This minibinder is a small three-helix protein modelled against a DUF4439 domain-containing protein from Nocardioides. Every effect on binding described here comes from a computed interface score, and the structures are predictions too; nothing has been measured.

Target sequence: MSTSDEPLQTALAAEHAAVYLYAILGGRTSRTTAPALYADLRRAYESHRASRDQLQSLIADAGQQPVGPEPAYATPHGIDATEGIRRAALALERSCVETYAWLVSATDDAQRSWAINALRSGAVRELGFRGTPETFPGIHELADHS
Starting design: MSRKKLLLMASLIKFIAEALHYLDKQGNPDGKKIEKKFEKFLENPSPDNYDQLREAALELREAMKKERRKR

This is the structural model for those sequences.
């Protein structure tokens, strides 16, 4: 039994939660009054479904049983308003980005390359919901220690 | 290989991906050459190539400073 499969299961569990939440957020968002947000949520939903499907396939190909989704997940507060919906999506993408950053550290070769691409996609979605680029991580530390 | 170094690598990848996307959305071409360097790193994304990633991130930091001053 390989410990390398546990990181993929952790990422899959996160994707199950993301798929569930984005279905709720999309259903709460008016295409008429918030068409751009609705489109962003739909694209994110589709991206997370694709990542979920790939993780299920990778785990099954390794001879393991992919973890299933929970029956339900906690619904964020404040999602009756557009700003609350955007805030919930941002928090979710931040969590997913951290999961994939960890997966990059826990994998190598083809799995690492896939995790890096998932991380890139999540970073772009996070930027879209945040609106402005993140501060350079550890800029002083990197510049001072070069 | 240090897990801390791999996590730092992931943080730089996140920054680069966001910055490149932002500059592209702003119509700012400064990111195009840096993007080619990043894509070359992605062909072999190993901690041994960390310096390539670090240099791309530092160049992007400067390009982002320039873009923000336009505001």
């Amino acid at each position: 039994m390989s410990t390398s499969d546990e990181p993929l299961q952790t990422a899959l569990a996160a994707e199950h939660a993301a798929v569930y939440l984005y279905a709720i957020l999309g259903g709460r968002t008016s295409r008429t009054t918030a068409p751009a947000l609705y489109a962003d949520l739909r694209r994110a939903y589709e991206s997370h479904r694709a990542s979920r499907d790939q993780l299920q396939s990778l785990i099954a190909d390794a001879g393991q049983q992919p973890v299933g989704p929970e029956p339900a997940y906690a619904t964020p507060h404040g999602i009756d308003a557009t700003e609350g919906i955007r805030r919930a999506a941002l928090a979710l993408e931040r969590s997913c980005v951290e999961t994939y950053a960890w997966l990059v550290s826990a994998t190598d070769d083809a799995q690492r390359s896939w995790a890096i691409n998932a991380l890139r996609s999540g970073a772009v979605r996070e930027l879209g919901f945040r609106g402005t680029p993140e501060t350079f991580p550890g800029i002083h530390e990197l510049a001072d220690h070069s | 290989m240090s897990r801390k170094k791999l996590l730092l690598m992931a943080s730089l990848i996140k920054f680069i991906a966001e910055a490149l996307h932002y500059l592209d959305k702003q119509g700012n071409p400064d990111g195009k050459k840096i993007e080619k360097k990043f894509e070359k790193f992605l062909e072999n994304p190993s901690p041994d190539n960390y310096d390539q990633l670090r240099e791309a991130a530092l160049e992007l930091r400067e390009a982002m400073k320039k873009e923000r001053r336009k505001r």

In the starting model, helix 1 of the binder supplies most of the interface. Near its beginning, R3, L6 and L7 meet the target's S105. Further along, A10 packs against A101, I13 against I116 and L119, and K14 and E18 form salt bridges with E126 and R130. H21 and Y22 finish the helix against V124, L127 and P133. Helix 2 reaches the target's R120 through F38, E39 and L42, the loop residue P45 rests on I116, and helix 3 lies near F136 and P133. This design is the first baseline, and each mutant is compared with the best design so far.

## L12→V

L12 sits on helix 1 and makes only marginal contact with the target's P137. The replacement keeps the side chain greasy but makes it shorter.

Computed binding is essentially unchanged, and the baseline stays as it is. V12 packs on L142 instead. One small apolar contact is exchanged for another, which probably explains the even result.

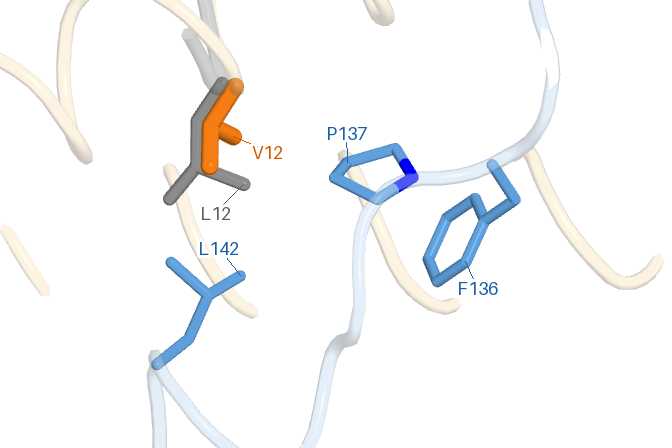
L12→V near target residues F136, P137 and L142, with the old side chain in gray, the new one in orange and the target's residues in blue. Here and below, any dashes link polar atoms that lie close in one sampled model; the text goes by what most predictions agree on, which may be fewer bonds.

## K14→Y

K14, in the middle of helix 1, packs on V97 and A123 and forms a salt bridge with E126. It also lies close to R130, which carries the same positive charge. The replacement is an aromatic residue with a hydroxyl.

Predicted affinity rises, and the mutant becomes the baseline. Y14 still packs on V97 and A123, adds packing on E126, and replaces the salt bridge with a hydrogen bond to that residue. A likely reason is that tyrosine combines apolar surface with a polar group, without lysine's charge beside R130.

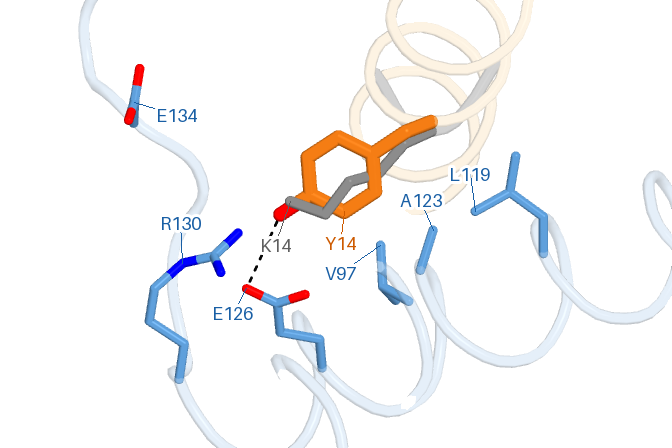
K14→Y among target residues V97, L119, A123, E126, R130 and E134.

## L6→Y/L42→H

Two leucines change together. L6, on helix 1, packs on S105 and R112; L42, on helix 2, packs on R120.

The mutant is far inferior by the score, so the baseline stands. Y6 keeps both of its neighbors and adds a hydrogen bond to R112, while H42 leaves R120 for I116 and a hydrogen bond to the backbone of S113. New hydrogen bonds evidently don't guarantee a better prediction. Both replacements put a more polar side chain where leucine was, which may be costly, but the pair can't say which one matters more.

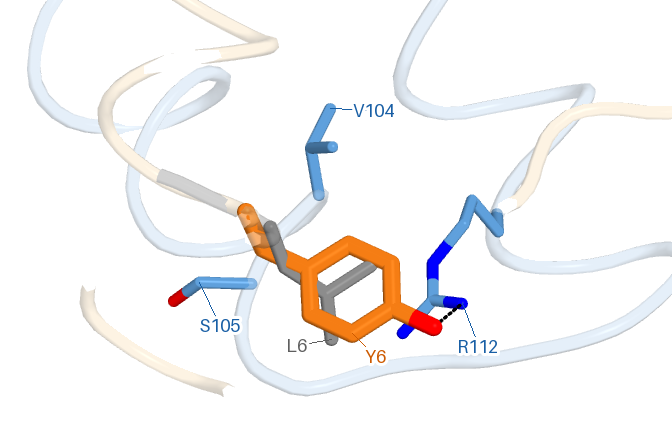
L6→Y beside target residues V104, S105 and R112.

## M64→S/K65→R

Both replacements fall on helix 3. M64 packs on the target's P133, while K65 has no lasting contact with the target.

Computed binding goes down sharply, and the baseline is kept. Neither S64 nor R65 is placed reliably against the target in the model. Serine is too small and polar to stand in for methionine's apolar contact, which may contribute, though the two replacements are not separated.

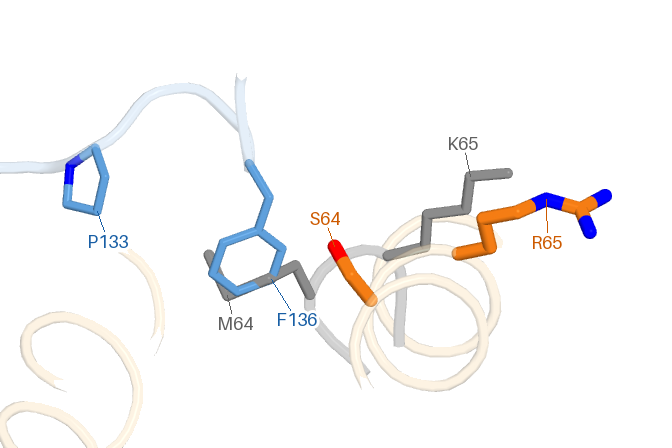
M64→S/K65→R near target residues P133 and F136.

## L7→S/F15→I

These two positions lie on helix 1. L7 packs on S105, and F15 now packs on I139.

Predicted affinity falls a long way, leaving the baseline in place. The model gives no trustworthy position for either new side chain. S7 gives up apolar surface and I15 gives up an aromatic ring; either loss could matter, and this mutant cannot divide the blame.

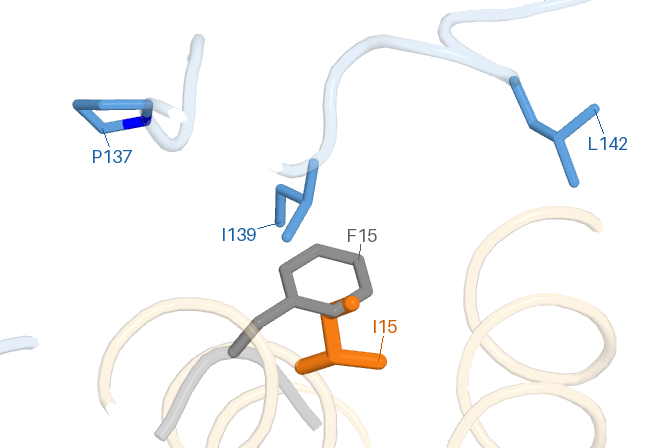
F15→I near target residues P137, I139 and L142.

## S11→A/A19→N

S11, on helix 1, has only a glancing contact with I139. A19, two turns further along the same helix, has no steady contact with the target.

This mutant is superior by the score and becomes the new baseline. The contacts do little to explain it: A11 touches nothing consistently, and N19 only grazes P133. The gain belongs to the pair, and its source stays open.

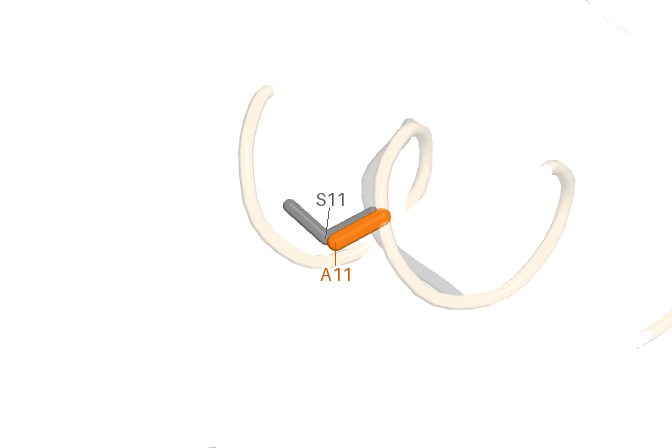
S11→A, with no target residue close enough to be drawn.

## L42→P

L42 returns, this time alone. It sits on helix 2 and packs on R120, next to the salt bridge that E39 makes with the same arginine.

Computed binding drops heavily, and the baseline does not move. P42 has no steady contact with the target, and the E39 salt bridge disappears as well, although P45 gains packing on R112. Proline fits poorly within a helix because its backbone nitrogen has no hydrogen to donate, so a disturbed helix 2 is a likely cause.

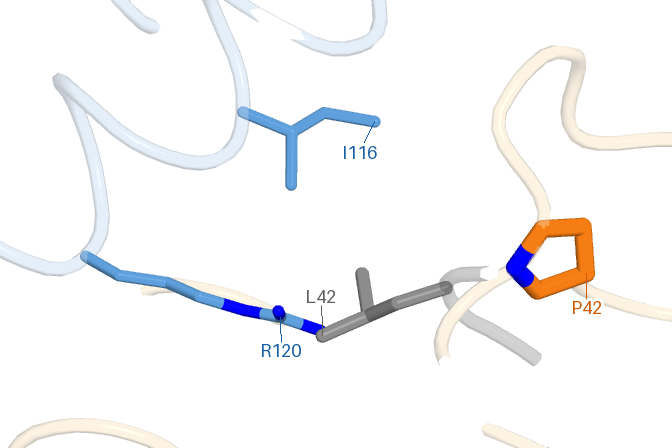
L42→P near target residues I116 and R120.

## L6→V/H21→T

L6 packs on S105 and R112 near the start of helix 1. H21, towards its other end, packs on V124 and L127.

By the score the mutant is inferior, and the baseline remains. Yet V6 keeps both contacts and adds V104, and T21 keeps both of its own. Elsewhere N19 gains packing on P133 while M64 loses it. The contacts at the two changed positions therefore don't account for the decline, and neither replacement can be singled out.

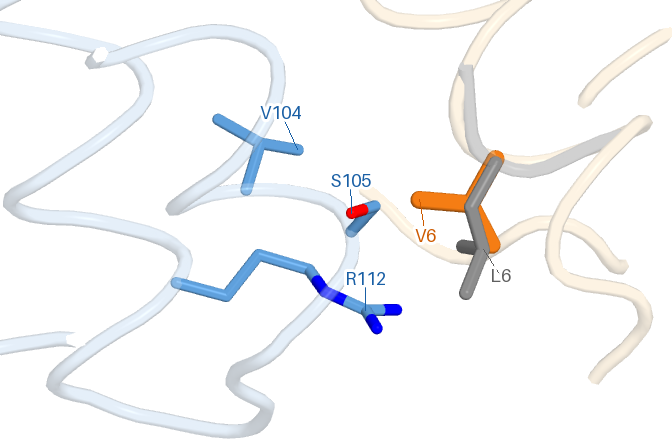
L6→V beside target residues V104, S105 and R112.

## K4→M

K4 is near the start of helix 1 and makes no steady contact with the target. The replacement removes its positive charge.

Predicted affinity holds level, so the baseline is retained. M4 has no steady contact either, which fits a position that plays little direct part in the interface.

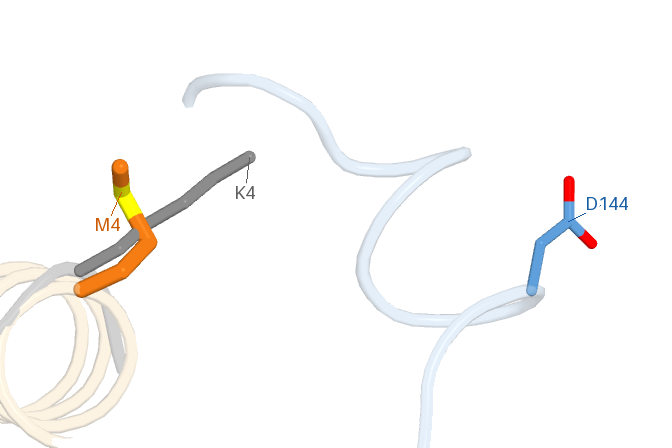
K4→M near target residue D144.

## E18→Q/F41→W

E18, on helix 1, packs on L127, forms a salt bridge with R130 and hydrogen-bonds to the backbone of E134. It also sits close to two target residues of its own charge, E126 and E134. F41, on helix 2, has no steady contact with the target.

Computed binding goes up, and this mutant takes over as the baseline. Q18 hydrogen-bonds to R130 and to the backbone of A123 and E134, and packs on A123, L127 and P133. W41 makes only slight contact with I116, while R54 gains a hydrogen bond to S146. Relief from the acidic neighbors is a plausible reason, but the two replacements arrive together and W41 may contribute.

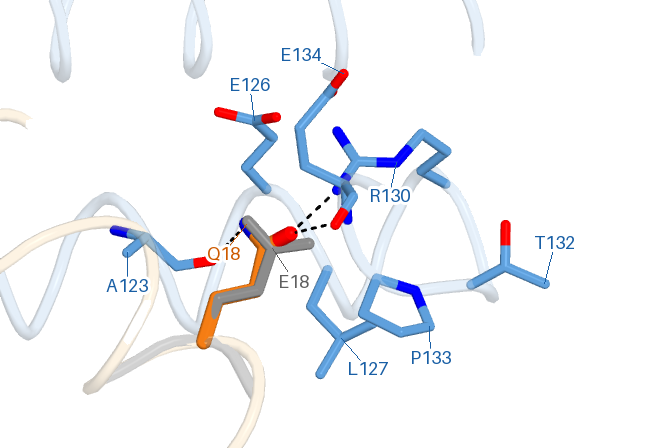
E18→Q among target residues A123, E126, L127, R130, T132, P133 and E134.

## I16→F/Y22→F

I16, on helix 1, has no steady contact with the target. Y22, near the end of that helix, packs on L127 and P133; its replacement differs only in lacking the hydroxyl.

The score places this mutant below the baseline, which is kept. F22 holds the same two contacts, and F16 still has none. The hydrogen bond between R54 and S146 is lost, but the contacts at the changed positions offer no clear reason for the decline.

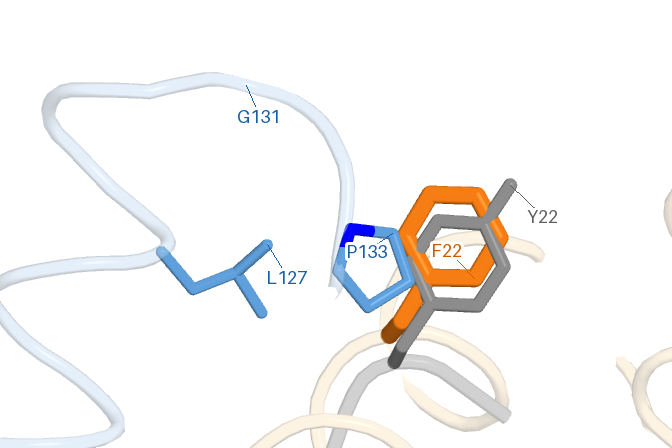
Y22→F near target residues L127, G131 and P133.

## F38→P

F38 sits on helix 2 and packs its ring on R120.

A large fall in predicted affinity follows, and the baseline is unchanged. P38 makes no steady contact with the target, although I13 picks up some packing on R120. As with L42→P, a proline within helix 2 probably disturbs the helix, and here the aromatic contact goes too.

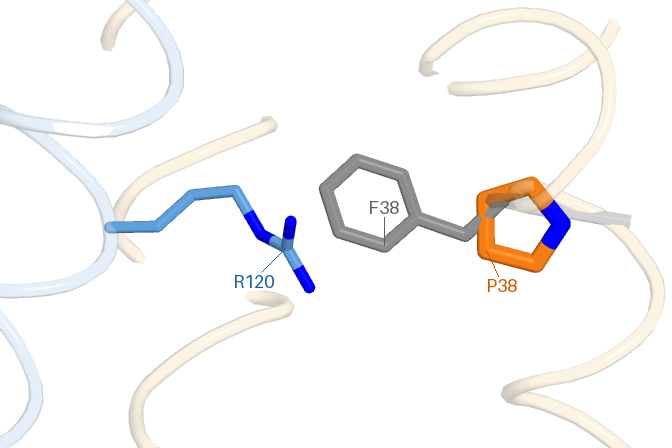
F38→P near target residue R120.

## R3→Q

R3, at the beginning of helix 1, packs on S105. The replacement is polar but uncharged.

Computed binding barely shifts, and the baseline carries on. Q3 hydrogen-bonds to S105 in place of the packing. The hydrogen bond from R54 to S146 is missing again, this time without a penalty, so it is a weak explanation for losses elsewhere. Arginine's charge seems to matter little here.

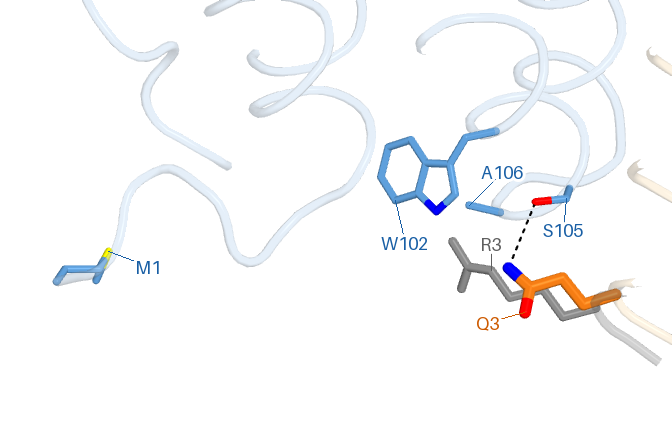
R3→Q near target residues M1, W102, S105 and A106.

## Q18→I/P45→W

Q18, on helix 1, has the hydrogen bonds to R130 and to the backbone of A123 and E134, along with packing on A123, L127 and P133. P45, in the loop after helix 2, packs on I116.

The mutant comes out inferior by the score, and the baseline holds. I18 packs on A123, E126 and L127 but has no hydrogen bonds. W45 packs on R112 and I116 and hydrogen-bonds to S113. The lost polar contacts at position 18 are a reasonable suspect, although W45 could also be responsible despite its added contacts.

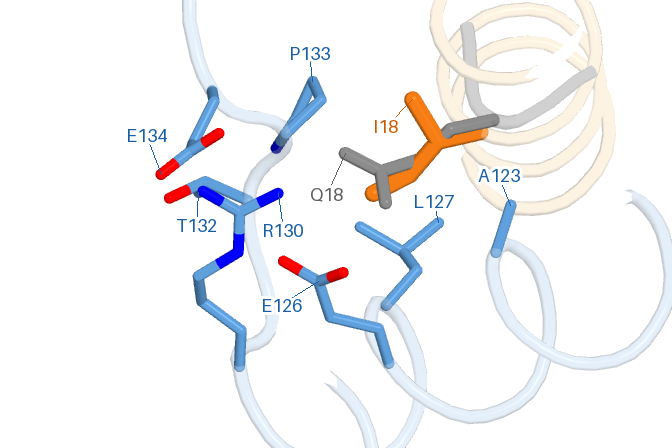
Q18→I among target residues A123, E126, L127, R130, T132, P133 and E134.

## I13→V/H21→A

I13 packs on I116 and L119 from the middle of helix 1. H21 packs on V124 and L127 further along.

There is no real change in predicted affinity, and the baseline stays. V13 keeps both contacts and adds R120, while A21 keeps V124 but loses L127. Valine is still apolar, which suits its neighbors, and the pair as a whole is tolerated.

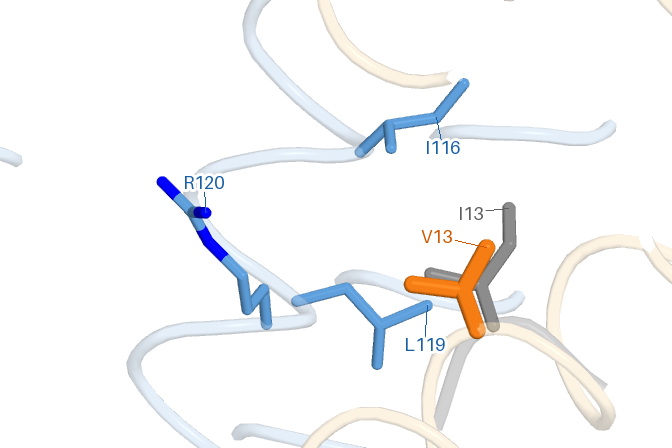
I13→V near target residues I116, L119 and R120.

## Q18→Y/L42→Y

Q18 has the same hydrogen bonds and packing as before, and L42 packs on R120. Both become tyrosine.

Computed binding collapses relative to the baseline, which is kept. Y18 still hydrogen-bonds to R130, bonds to the backbone of T132 and packs broadly from A123 to E134. Y42 packs on I116, N117 and R120 and hydrogen-bonds to N117. With so many contacts in the model, they cannot explain the loss; the bulk of the two rings may be hard to accommodate.

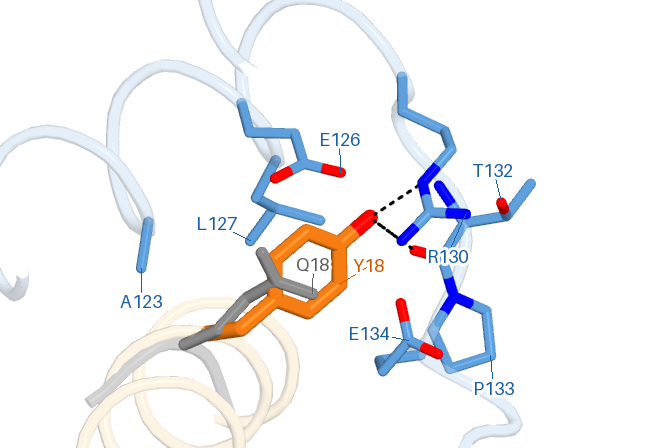
Q18→Y among target residues A123, E126, L127, R130, T132, P133 and E134.

## F15→L

F15, on helix 1, packs on I139. Here it changes alone, to a smaller apolar residue.

The score is about even with the baseline, which is not replaced. L15 packs on E134 and F136 instead, and N19 and L60 also gain packing on F136. An apolar side chain seems to be enough here, with no strict need for the ring.

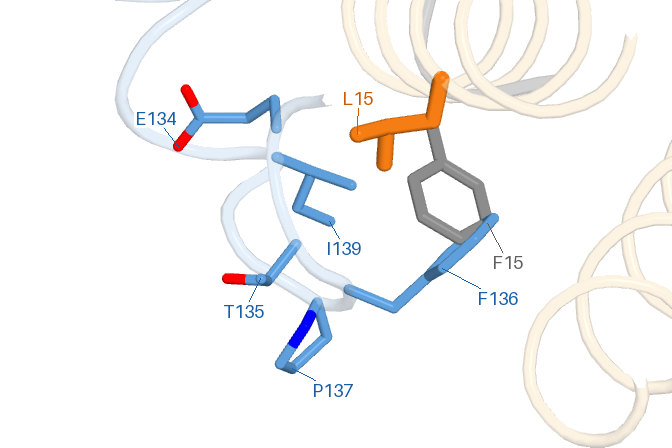
F15→L near target residues E134, T135, F136, P137 and I139.

## The final design and what the target wants

The overall best is the E18→Q/F41→W mutant, which also carries K14→Y and S11→A/A19→N. Its predicted affinity is far above that of the starting design, and its modelled interface is confident.

Final design: MSRKKLLLMAALIYFIAQNLHYLDKQGNPDGKKIEKKFEKWLENPSPDNYDQLREAALELREAMKKERRKR

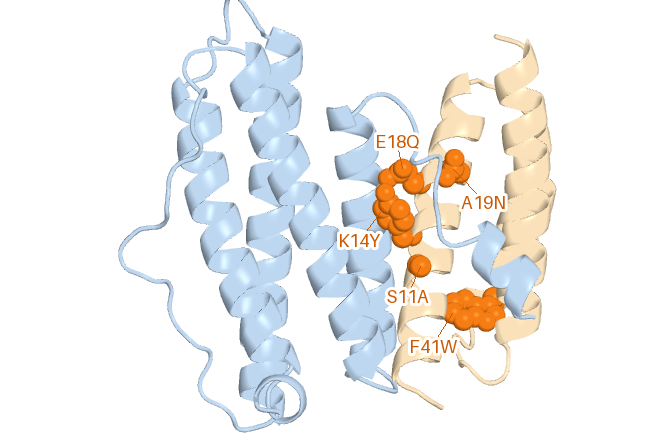
The whole final complex, with the target in pale blue, the binder in pale orange and the side chains that differ from the start as orange spheres.

The predictions favor a binder whose first helix carries the interface. Position 14 wants a tyrosine, which can pack on V97 and A123 and hydrogen-bond to E126. Position 18 seems to want a neutral, polar side chain of moderate size: glutamine arrives in a better pair, while isoleucine and tyrosine both appear in poorer ones. An acid there sits uncomfortably near E126 and E134.

Position 13 should stay apolar to meet I116 and L119, and valine appears to serve as well as isoleucine. Position 15 accepts leucine in place of phenylalanine. Leucine is the safer choice at positions 6 and 7, though every replacement tried there came with a partner. The same doubt covers Y22 and M64, whose replacements appear only in poorer pairs.

On helix 2, F38 and L42 face R120 and are best left alone. Proline is strongly disfavored at both, and histidine and tyrosine at 42 appear only in much poorer pairs. Positions 3, 4 and 12 are more forgiving and offer room for other needs.

Above all, extra contacts are not proof of improvement: several mutants gain packing or hydrogen bonds and are still predicted to bind less well.